# A nanobody against a Ppx/GppA phosphatase domain

A phenylalanine projects from one helix of the target, offering a binder an aromatic surface near several acidic side chains. The target is a Ppx/GppA phosphatase C-terminal domain-containing protein from Actinomycetota, and the binder is a 118-residue nanobody. All structures and outcomes here are computed predictions, plausible but untested by experiment.

Target sequence: MSPPSPHHRHSYYVIRNSDLLSGFTDREIELIALIARYHRKGLPRATHPEFAALPKADQRLVRACAGLLRICIGLDRTHDARVAAIEVQADDGLLTVTAVPRDGVDIGLELFSAAERTDLLTEALDLTVQVAGAT

Starting nanobody: QVQLVESGGGLVQPGGSLRLSCAASGFTISGYIMNWYRQVPGQGLEWVTSIDKNGKTHYADSVKGRFTVSRDNPKSTVSLQMNSLKPEDTGVYYCMAQATRPSQDSHWGQGTQVTVSS

The two are predicted to dock like this:
Amino acid sequence: MSPPSPHHRHSYYVIRNSDLLSGFTDREIELIALIARYHRKGLPRATHPEFAALPKADQRLVRACAGLLRICIGLDRTHDARVAAIEVQADDGLLTVTAVPRDGVDIGLELFSAAERTDLLTEALDLTVQVAGAT
Amino acid sequence: QVQLVESGGGLVQPGGSLRLSCAASGFTISGYIMNWYRQVPGQGLEWVTSIDKNGKTHYADSVKGRFTVSRDNPKSTVSLQMNSLKPEDTGVYYCMAQATRPSQDSHWGQGTQVTVSS
């Protein structure tokens, strides 16, 4: 796995310096920025200074949220907003991410793409993660 | 080369049974969560069942009590026993090896057709 590309660092700095997030604390903005930086495969790493400086609870949060973001990117791969909503349920070691399609829209490709992107969330939560479509 | 190959599909009457098999080559399944998905006509892709590295299983509500997943890591195979089949179970069944670490890749099989029709 390569180190993160420069545009992932750019997302961190855009978020960190954006006034669009004015309703959040500095901690919340830092966590959001790290999640945006680290949603890609192979990250975050303990040697990255911004991540390594976090308390362990925040590190777990960043990994989990980045994992969810990876799934959501798969669900909107075409940027057509074919998925209207996401529902999440946890039950005895299984996490189900249910994608609710817009009326009558087929989301098979979105579900395939999201199912391939469950690895980071699986690792972060140590759970079986599956993606399903709602009727 | 990494490959998953499903077999055992076919035409069966409602109430019948089928046993699907998934053979892996080019990698070790022991580190993966193994899944069955199905592509149901008119409904898209549906998760059916998972079996984790330790053999713990999970099933979609629509198949609980009728389907049983198992794995044989030394033989690099996963099986799906499907009993009490219904027309709603018709579809293409895919075996999928789910990465559990970001350094791994997930792998999909090419699918096997199951048709439940009277």
């Amino acid at each position: 796995m390569s180190p993160p590309s420069p545009h992932h660092r750019h997302s961190y700095y855009v978020i960190r310096n954006s006034d669009l997030l004015s309703g959040f604390t500095d901690r919340e903005i830092e966590l959001i920025a790290l999640i945006a930086r680290y949603h890609r495969k192979g990250l975050p790493r303990a040697t990255h200074p911004e991540f390594a400086a976090l308390p362990k609870a925040d590190q777990r949060l960043v990994r989990a949220c980045a994992g969810l973001l990876r799934i959501c990117i798969g669900l909107d791969r075409t940027h057509d907003a074919r998925v209207a909503a996401i529902e999440v349920q946890a039950d005895d070691g299984l996490l189900t991410v249910t994608a609710v399609p817009r009326d009558g829209v087929d989301i098979g490709l979105e579900l395939f793409s999201a199912a391939e992107r469950t690895d980071l969330l699986t690792e972060a939560l140590d759970l079986t993660v599956q993606v399903a479509g709602a009727t | 080369q990494v490959q998953l190959v499903e077999s055992g599909g076919g035409l069966v009457q409602p109430g019948g049974s089928l046993r699907l098999s998934c053979a892996a080559s080019g990698f070790t399944i022991s580190g993966y969560i193994m899944n069955w998905y199905r592509q149901v006509p008119g409904q898209g892709l549906e998760w059916v069942t998972s079996i984790d590295k330790n053999g713990k299983t999970h099933y979609a509500d629509s198949v609980k009590g009728r389907f049983t997943v198992s794995r044989d890591n030394p033989k690099s195979t996963v099986s799906l026993q499907m009993n009490s089949l219904k027309p709603e179970d018709t579809g293409v069944y895919y075996c999928m090896a789910q990465a559990t670490r970001p350094s791994q890749d997930s792998h999909w099989g090419q699918g096997t057709q199951v048709t439940v029709s009277s």

Numbering is sequential along each chain, with no antibody scheme. Initially, the binder's framework residues Leu45 and Trp108 lie against target Phe112, its CDR3 loop meets the helical surface, and its CDR2 loop reaches toward target Asp92. Each candidate alters the binder and is compared with the current lead, at first the starting design.

## CDR3 and CDR2 along the helix and strands

Does Asp52Glu/Arg101Tyr leave the nanobody binding better or worse?

Result: Far worse, by prediction. In the lead, Asp52 in CDR2 grazes target Thr128, and Arg101 in CDR3 grazes target Asp119 and Glu123. The candidate has no reliable placement on the target and is dropped. Removing a positive charge near those acids may hurt, as may lengthening residue 52.

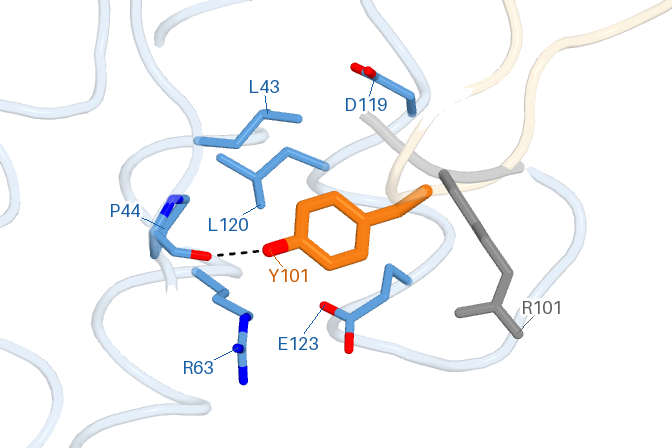
Arg101Tyr, with the old side chain gray, the new one orange, and target residues including Asp119, Leu120 and Glu123 blue. These views use one predicted model apiece and draw its polar contacts as dashes; a bond that most other predictions lack is treated as absent in the text.

Does Ala99Val/Pro102Arg weaken or strengthen the association?

Result: It weakens the predicted association sharply. Both original CDR3 residues lightly touch target Asp119, and Pro102 also skirts target Lys41, Gly42, Leu120 and Glu123. No convincing complex forms afterward, perhaps because the loop needs compact side chains or proline's rigidity. The lead stands.

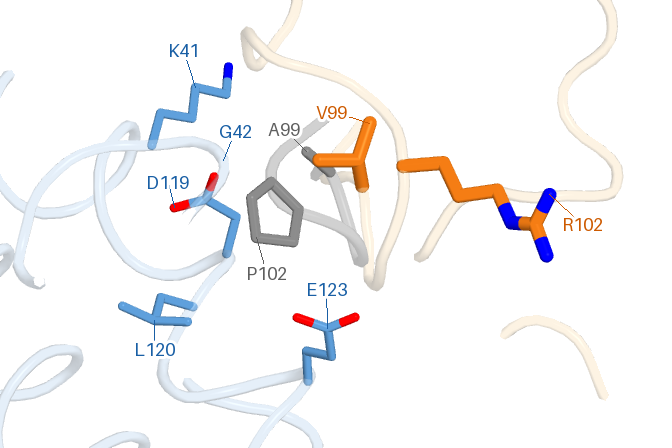
Ala99Val/Pro102Arg laid onto the earlier design's pose, near target Lys41, Asp119 and Glu123.

Is it true that His58Tyr/Asp105Pro binds more poorly than the current lead?

Result: No, predicted binding is comparable. In CDR2, His58 rests against target Leu94, while tyrosine also reaches target Gly93 and Thr128. In CDR3, Asp105's salt bridge to target Lys41 disappears, as does Gln98's hydrogen bond to target Thr122. Gains and losses may cancel, and the candidate is not adopted.

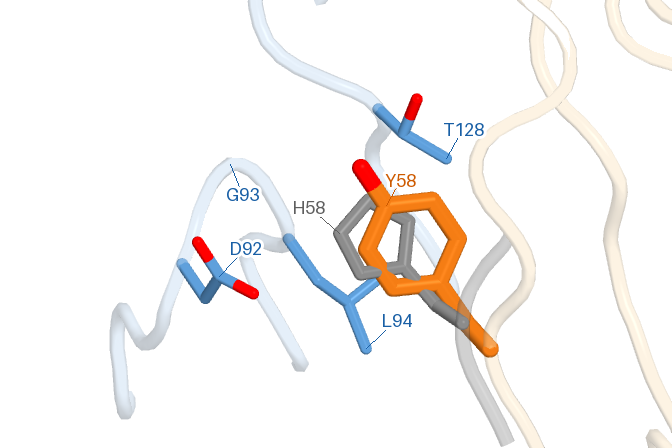
His58Tyr beside target Asp92, Gly93, Leu94 and Thr128.

## Around the target's Asp92 loop and Thr122

Might Asp52Asn/His58Tyr make this a weaker binder?

Result: It is predicted to be stronger, in fact. Tyr58 extends histidine's packing from target Leu94 to Gly93 and Thr128, and hydrogen-bonds to the backbone of target Asp92. Asn52, like the aspartate, only brushes target Thr128, though shedding a negative charge may suit this acidic site.

Some contacts go: binder Trp47 leaves target Leu94, and binder Lys56 and Gln98 lose their respective hydrogen bonds to the target's Asp92 backbone and Thr122. Both substitutions enter the lead and share the credit.

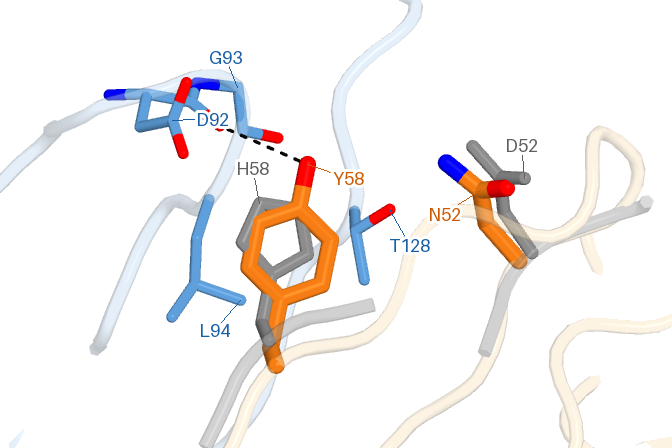
Asp52Asn/His58Tyr with target Asp92, Gly93, Leu94 and Thr128.

Should we expect Tyr58Val/Thr100Ile to leave binding intact, or change it?

Result: Expect a change, much for the worse. The lead uses Tyr58 at the target's Asp92 loop and Thr100, in CDR3, against target Thr122. The candidate cannot be placed with confidence and is discarded. Valine lacks tyrosine's reach and hydroxyl, while isoleucine may crowd the helix.

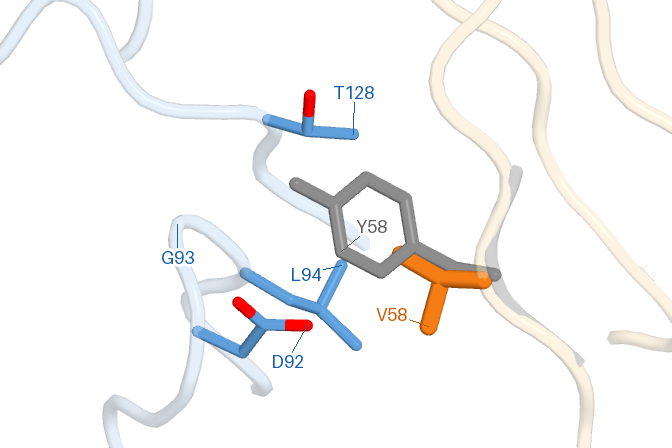
Tyr58Val near target Asp92, Gly93, Leu94 and Thr128.

What is the effect of Lys56Asn/Thr100Ser on binding?

Result: Negative, as modelled. Lys56 in CDR2 forms a salt bridge with target Asp92, whereas neutral asparagine finds no lasting partner. Serine, lacking threonine's methyl group, only grazes target Thr122 and nearby acids. Binder Tyr58 also loses its hydrogen bond. Any of these losses could contribute, and the lead is unchanged.

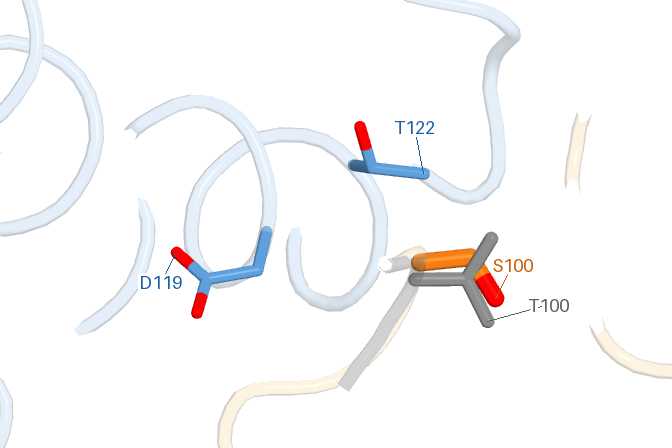
Thr100Ser beside target Asp119 and Thr122.

## The acidic helical face and the neighboring strand

Is binding better or worse with Ser103Arg/Ser106Lys?

Result: Much worse, in the model. Within CDR3, Ser103 has no consistent target contact and Ser106 just reaches target Glu116. Positive charges look attractive near this acid, yet no dependable complex emerges. The contacts do not explain why, and both serines stay.

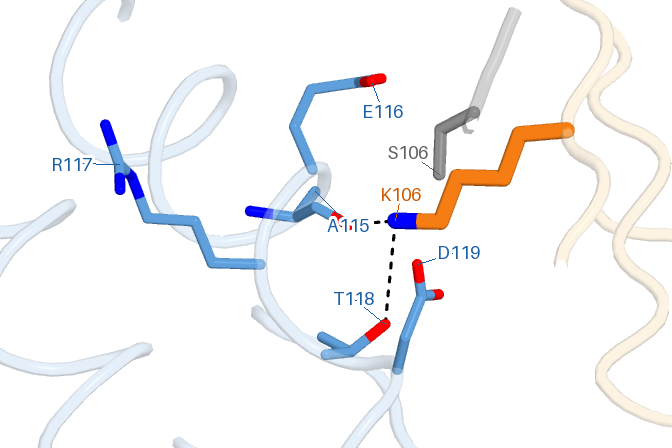
Ser106Lys near target Glu116, Arg117 and Asp119.

Does Ser50His/Thr100Pro strengthen or weaken the association?

Result: It greatly weakens the computed association. Ser50 in CDR2 originally brushes target Thr128, and Thr100 sits against target Thr122. The candidate has no credible bound arrangement and is set aside. Proline may distort CDR3, or histidine may fit poorly against the strand.

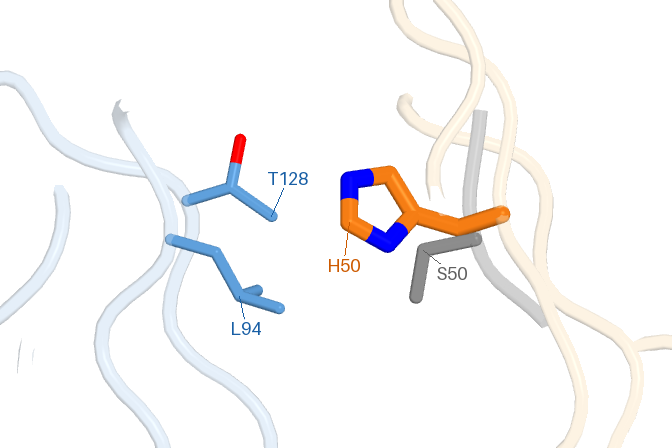
Ser50His with target Leu94 and Thr128.

A colleague thinks Tyr58His/Pro102Phe binds more poorly. Does the prediction agree?

Result: Yes, by a wide margin. In the current lead, Tyr58 bonds to the target's Asp92 backbone, and Pro102 nestles among target Leu43, Leu120 and Glu123. The candidate's placement is uncertain, so the lead stays. Histidine was tolerated at the start, which casts suspicion on the bulky phenylalanine without isolating it.

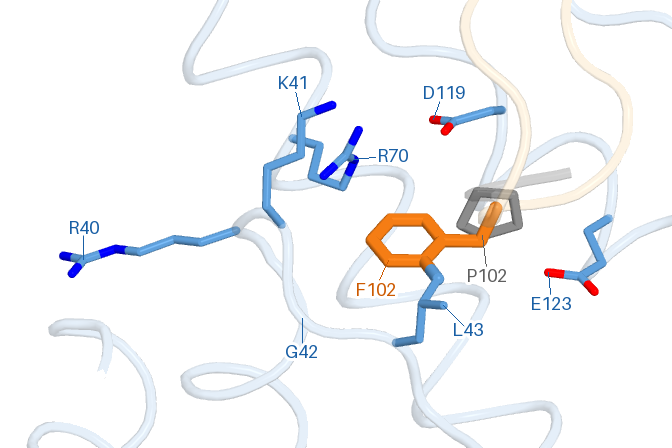
Pro102Phe among target residues including Leu43, Asp119 and Glu123.

Would Ser50Pro/Tyr58Ser make the nanobody a weaker binder?

Result: Yes, a far weaker one is predicted. Serine is probably too short to replace Tyr58 against target Asp92 and Leu94. Ser50 has only a glancing contact with target Thr128, but proline there could disrupt the binder's own strand. No trustworthy complex results, and neither substitution is kept.

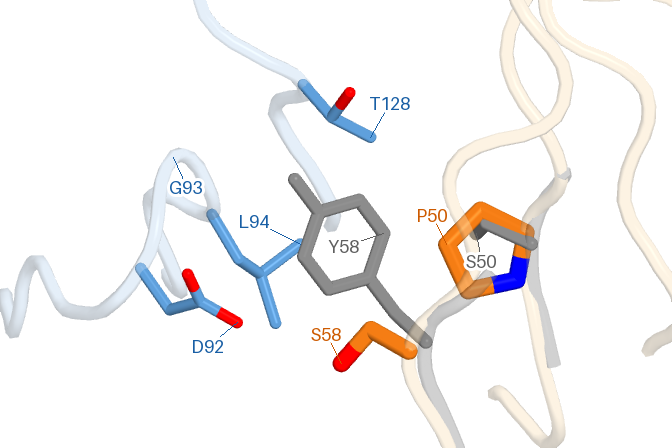
Ser50Pro/Tyr58Ser laid onto the earlier design's pose, near target Asp92, Leu94 and Thr128.

## Around target Ala115, Glu116 and Thr128

Should Asn54Lys/Met96Phe leave binding intact, or alter it?

Result: It alters predicted binding much for the better. Residue 54 in CDR2 makes no stable target contact before or after. At the base of CDR3, Met96 lies against target Ala115, while phenylalanine covers Glu116 too. Framework Tyr37 gains a hydrogen bond to the backbone of target Val131.

The rigid ring may seat the binder better, and lysine may complement the site's negative charge from a distance. Their effects cannot be separated, and both join the lead.

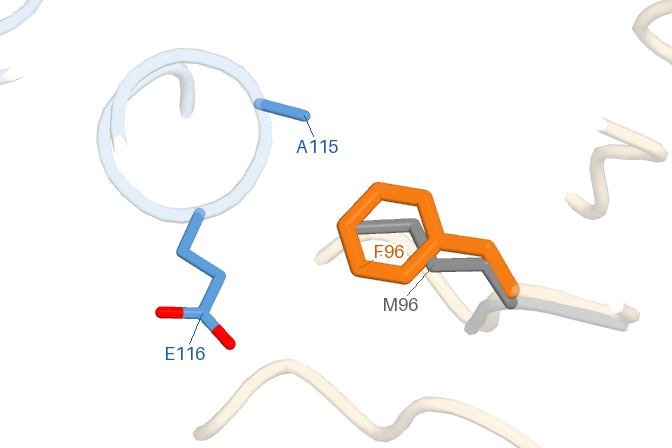
Met96Phe beside target Ala115 and Glu116.

What is the effect of Ile33Leu/Phe96His, in brief?

Result: Strongly negative, as computed. In the lead, Ile33 in CDR1 leans on target Thr128, and Phe96 on target Ala115 and Glu116. The candidate finds no well-defined position and is dropped. Histidine's polar ring may suit the helix less well, and leucine's different branching may also matter.

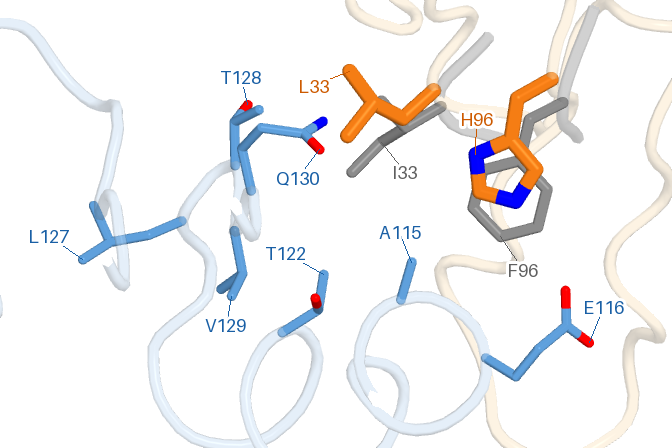
Ile33Leu/Phe96His near target Ala115, Glu116 and Thr128.

Does Ile33Thr/Ser50Leu bind better or worse than the current lead?

Result: Better, the model predicts. Leu50 settles against target Thr128 and Gln130, which serine scarcely reached. Thr33 keeps only a trace of isoleucine's contact with target Thr128, and binder Tyr58 stops packing against target Gly93 and Thr128. Nonpolar coverage of the strand seems to shift from position 33 to 50. Both substitutions are carried forward.

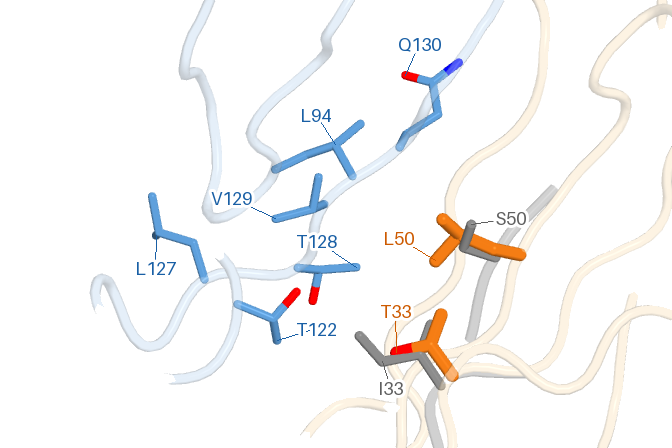
Ile33Thr/Ser50Leu with target residues including Leu94, Thr128 and Gln130.

Is the association weakened or strengthened by Ala99Leu/Ser106Phe?

Result: Severely weakened, by prediction. Leu99 loses alanine's light contact with target Thr118 and Asp119. Phe106 lies against target Glu116, as serine does in the lead, and binder Trp108 gains packing with target Ala115. These modest changes do not explain so large a loss, though added bulk might strain CDR3. The lead stands.

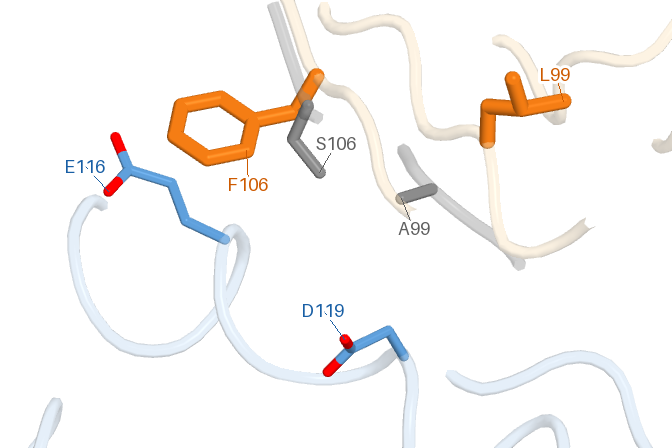
Ala99Leu/Ser106Phe beside target Glu116 and Asp119.

Is it fair to suspect that Thr33Ile/Phe96Met binds more poorly?

Result: Yes, modelled binding is poorer. Isoleucine restores packing against target Thr128, and methionine meets target Ala115 and Glu116 just as phenylalanine does. The contacts alone do not account for the decline. Methionine's flexibility or crowding between binder Ile33 and Leu50 could be responsible, and neither reversion is kept.

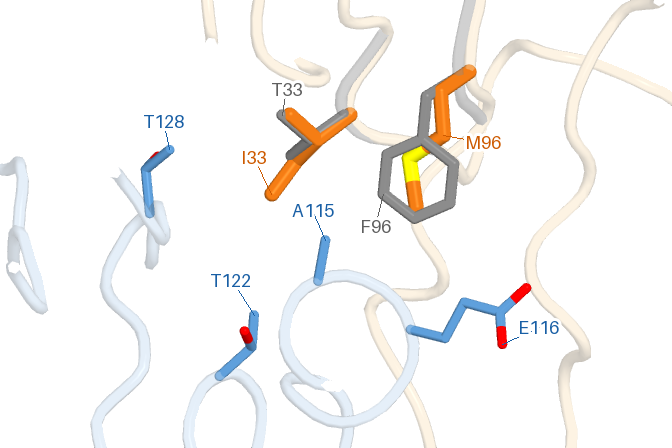
Thr33Ile/Phe96Met near target Ala115, Glu116, Thr122 and Thr128.

## The whole interface

The best design carries Ile33Thr/Ser50Leu/Asp52Asn/Asn54Lys/His58Tyr/Met96Phe. It is predicted to bind far better than the start, with a confidently modelled interface.

Final nanobody: QVQLVESGGGLVQPGGSLRLSCAASGFTISGYTMNWYRQVPGQGLEWVTLINKKGKTYYADSVKGRFTVSRDNPKSTVSLQMNSLKPEDTGVYYCFAQATRPSQDSHWGQGTQVTVSS

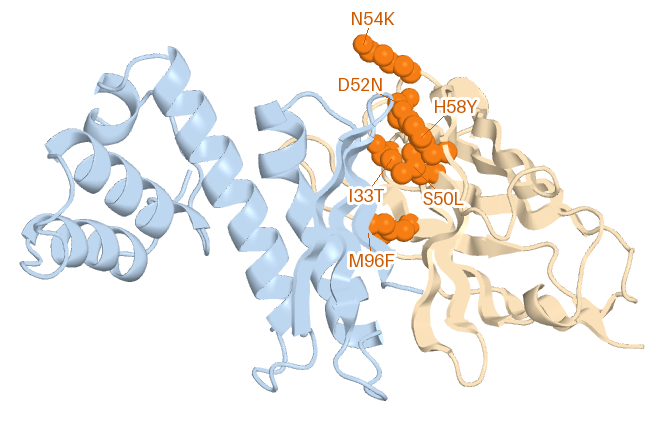
The final complex, with the target pale blue, the binder pale orange, and side chains that differ from the start as orange spheres.

On the target's helical face, the predictions favor nonpolar and aromatic packing: binder Leu45 and Trp108 around target Phe112, and binder Phe96 over target Ala115 and Glu116. Compact CDR3 residues complete the fit, with Thr100 on target Thr122, Pro102 beside target Leu43 and Leu120, and Ser106 on target Glu116.

Along the strand, they favor binder Leu50, paired with a small Thr33, against target Thr128 and Gln130, with binder Trp47 alongside. The binder's polar Tyr37, Asn52 and Gln98 supply hydrogen bonds. At target Asp92, they favor a positive charge at binder position 56 and a tyrosine at 58, whose ring also covers target Leu94.

Because substitutions come in pairs, individual preferences remain inferences. The predictions argue against enlarging binder residues 99, 102, 103 or 106, shortening 56 or 58, replacing Thr100 or Phe96, and placing proline at 50. They also suggest that a nearby target acid is not reason enough to add a positive charge.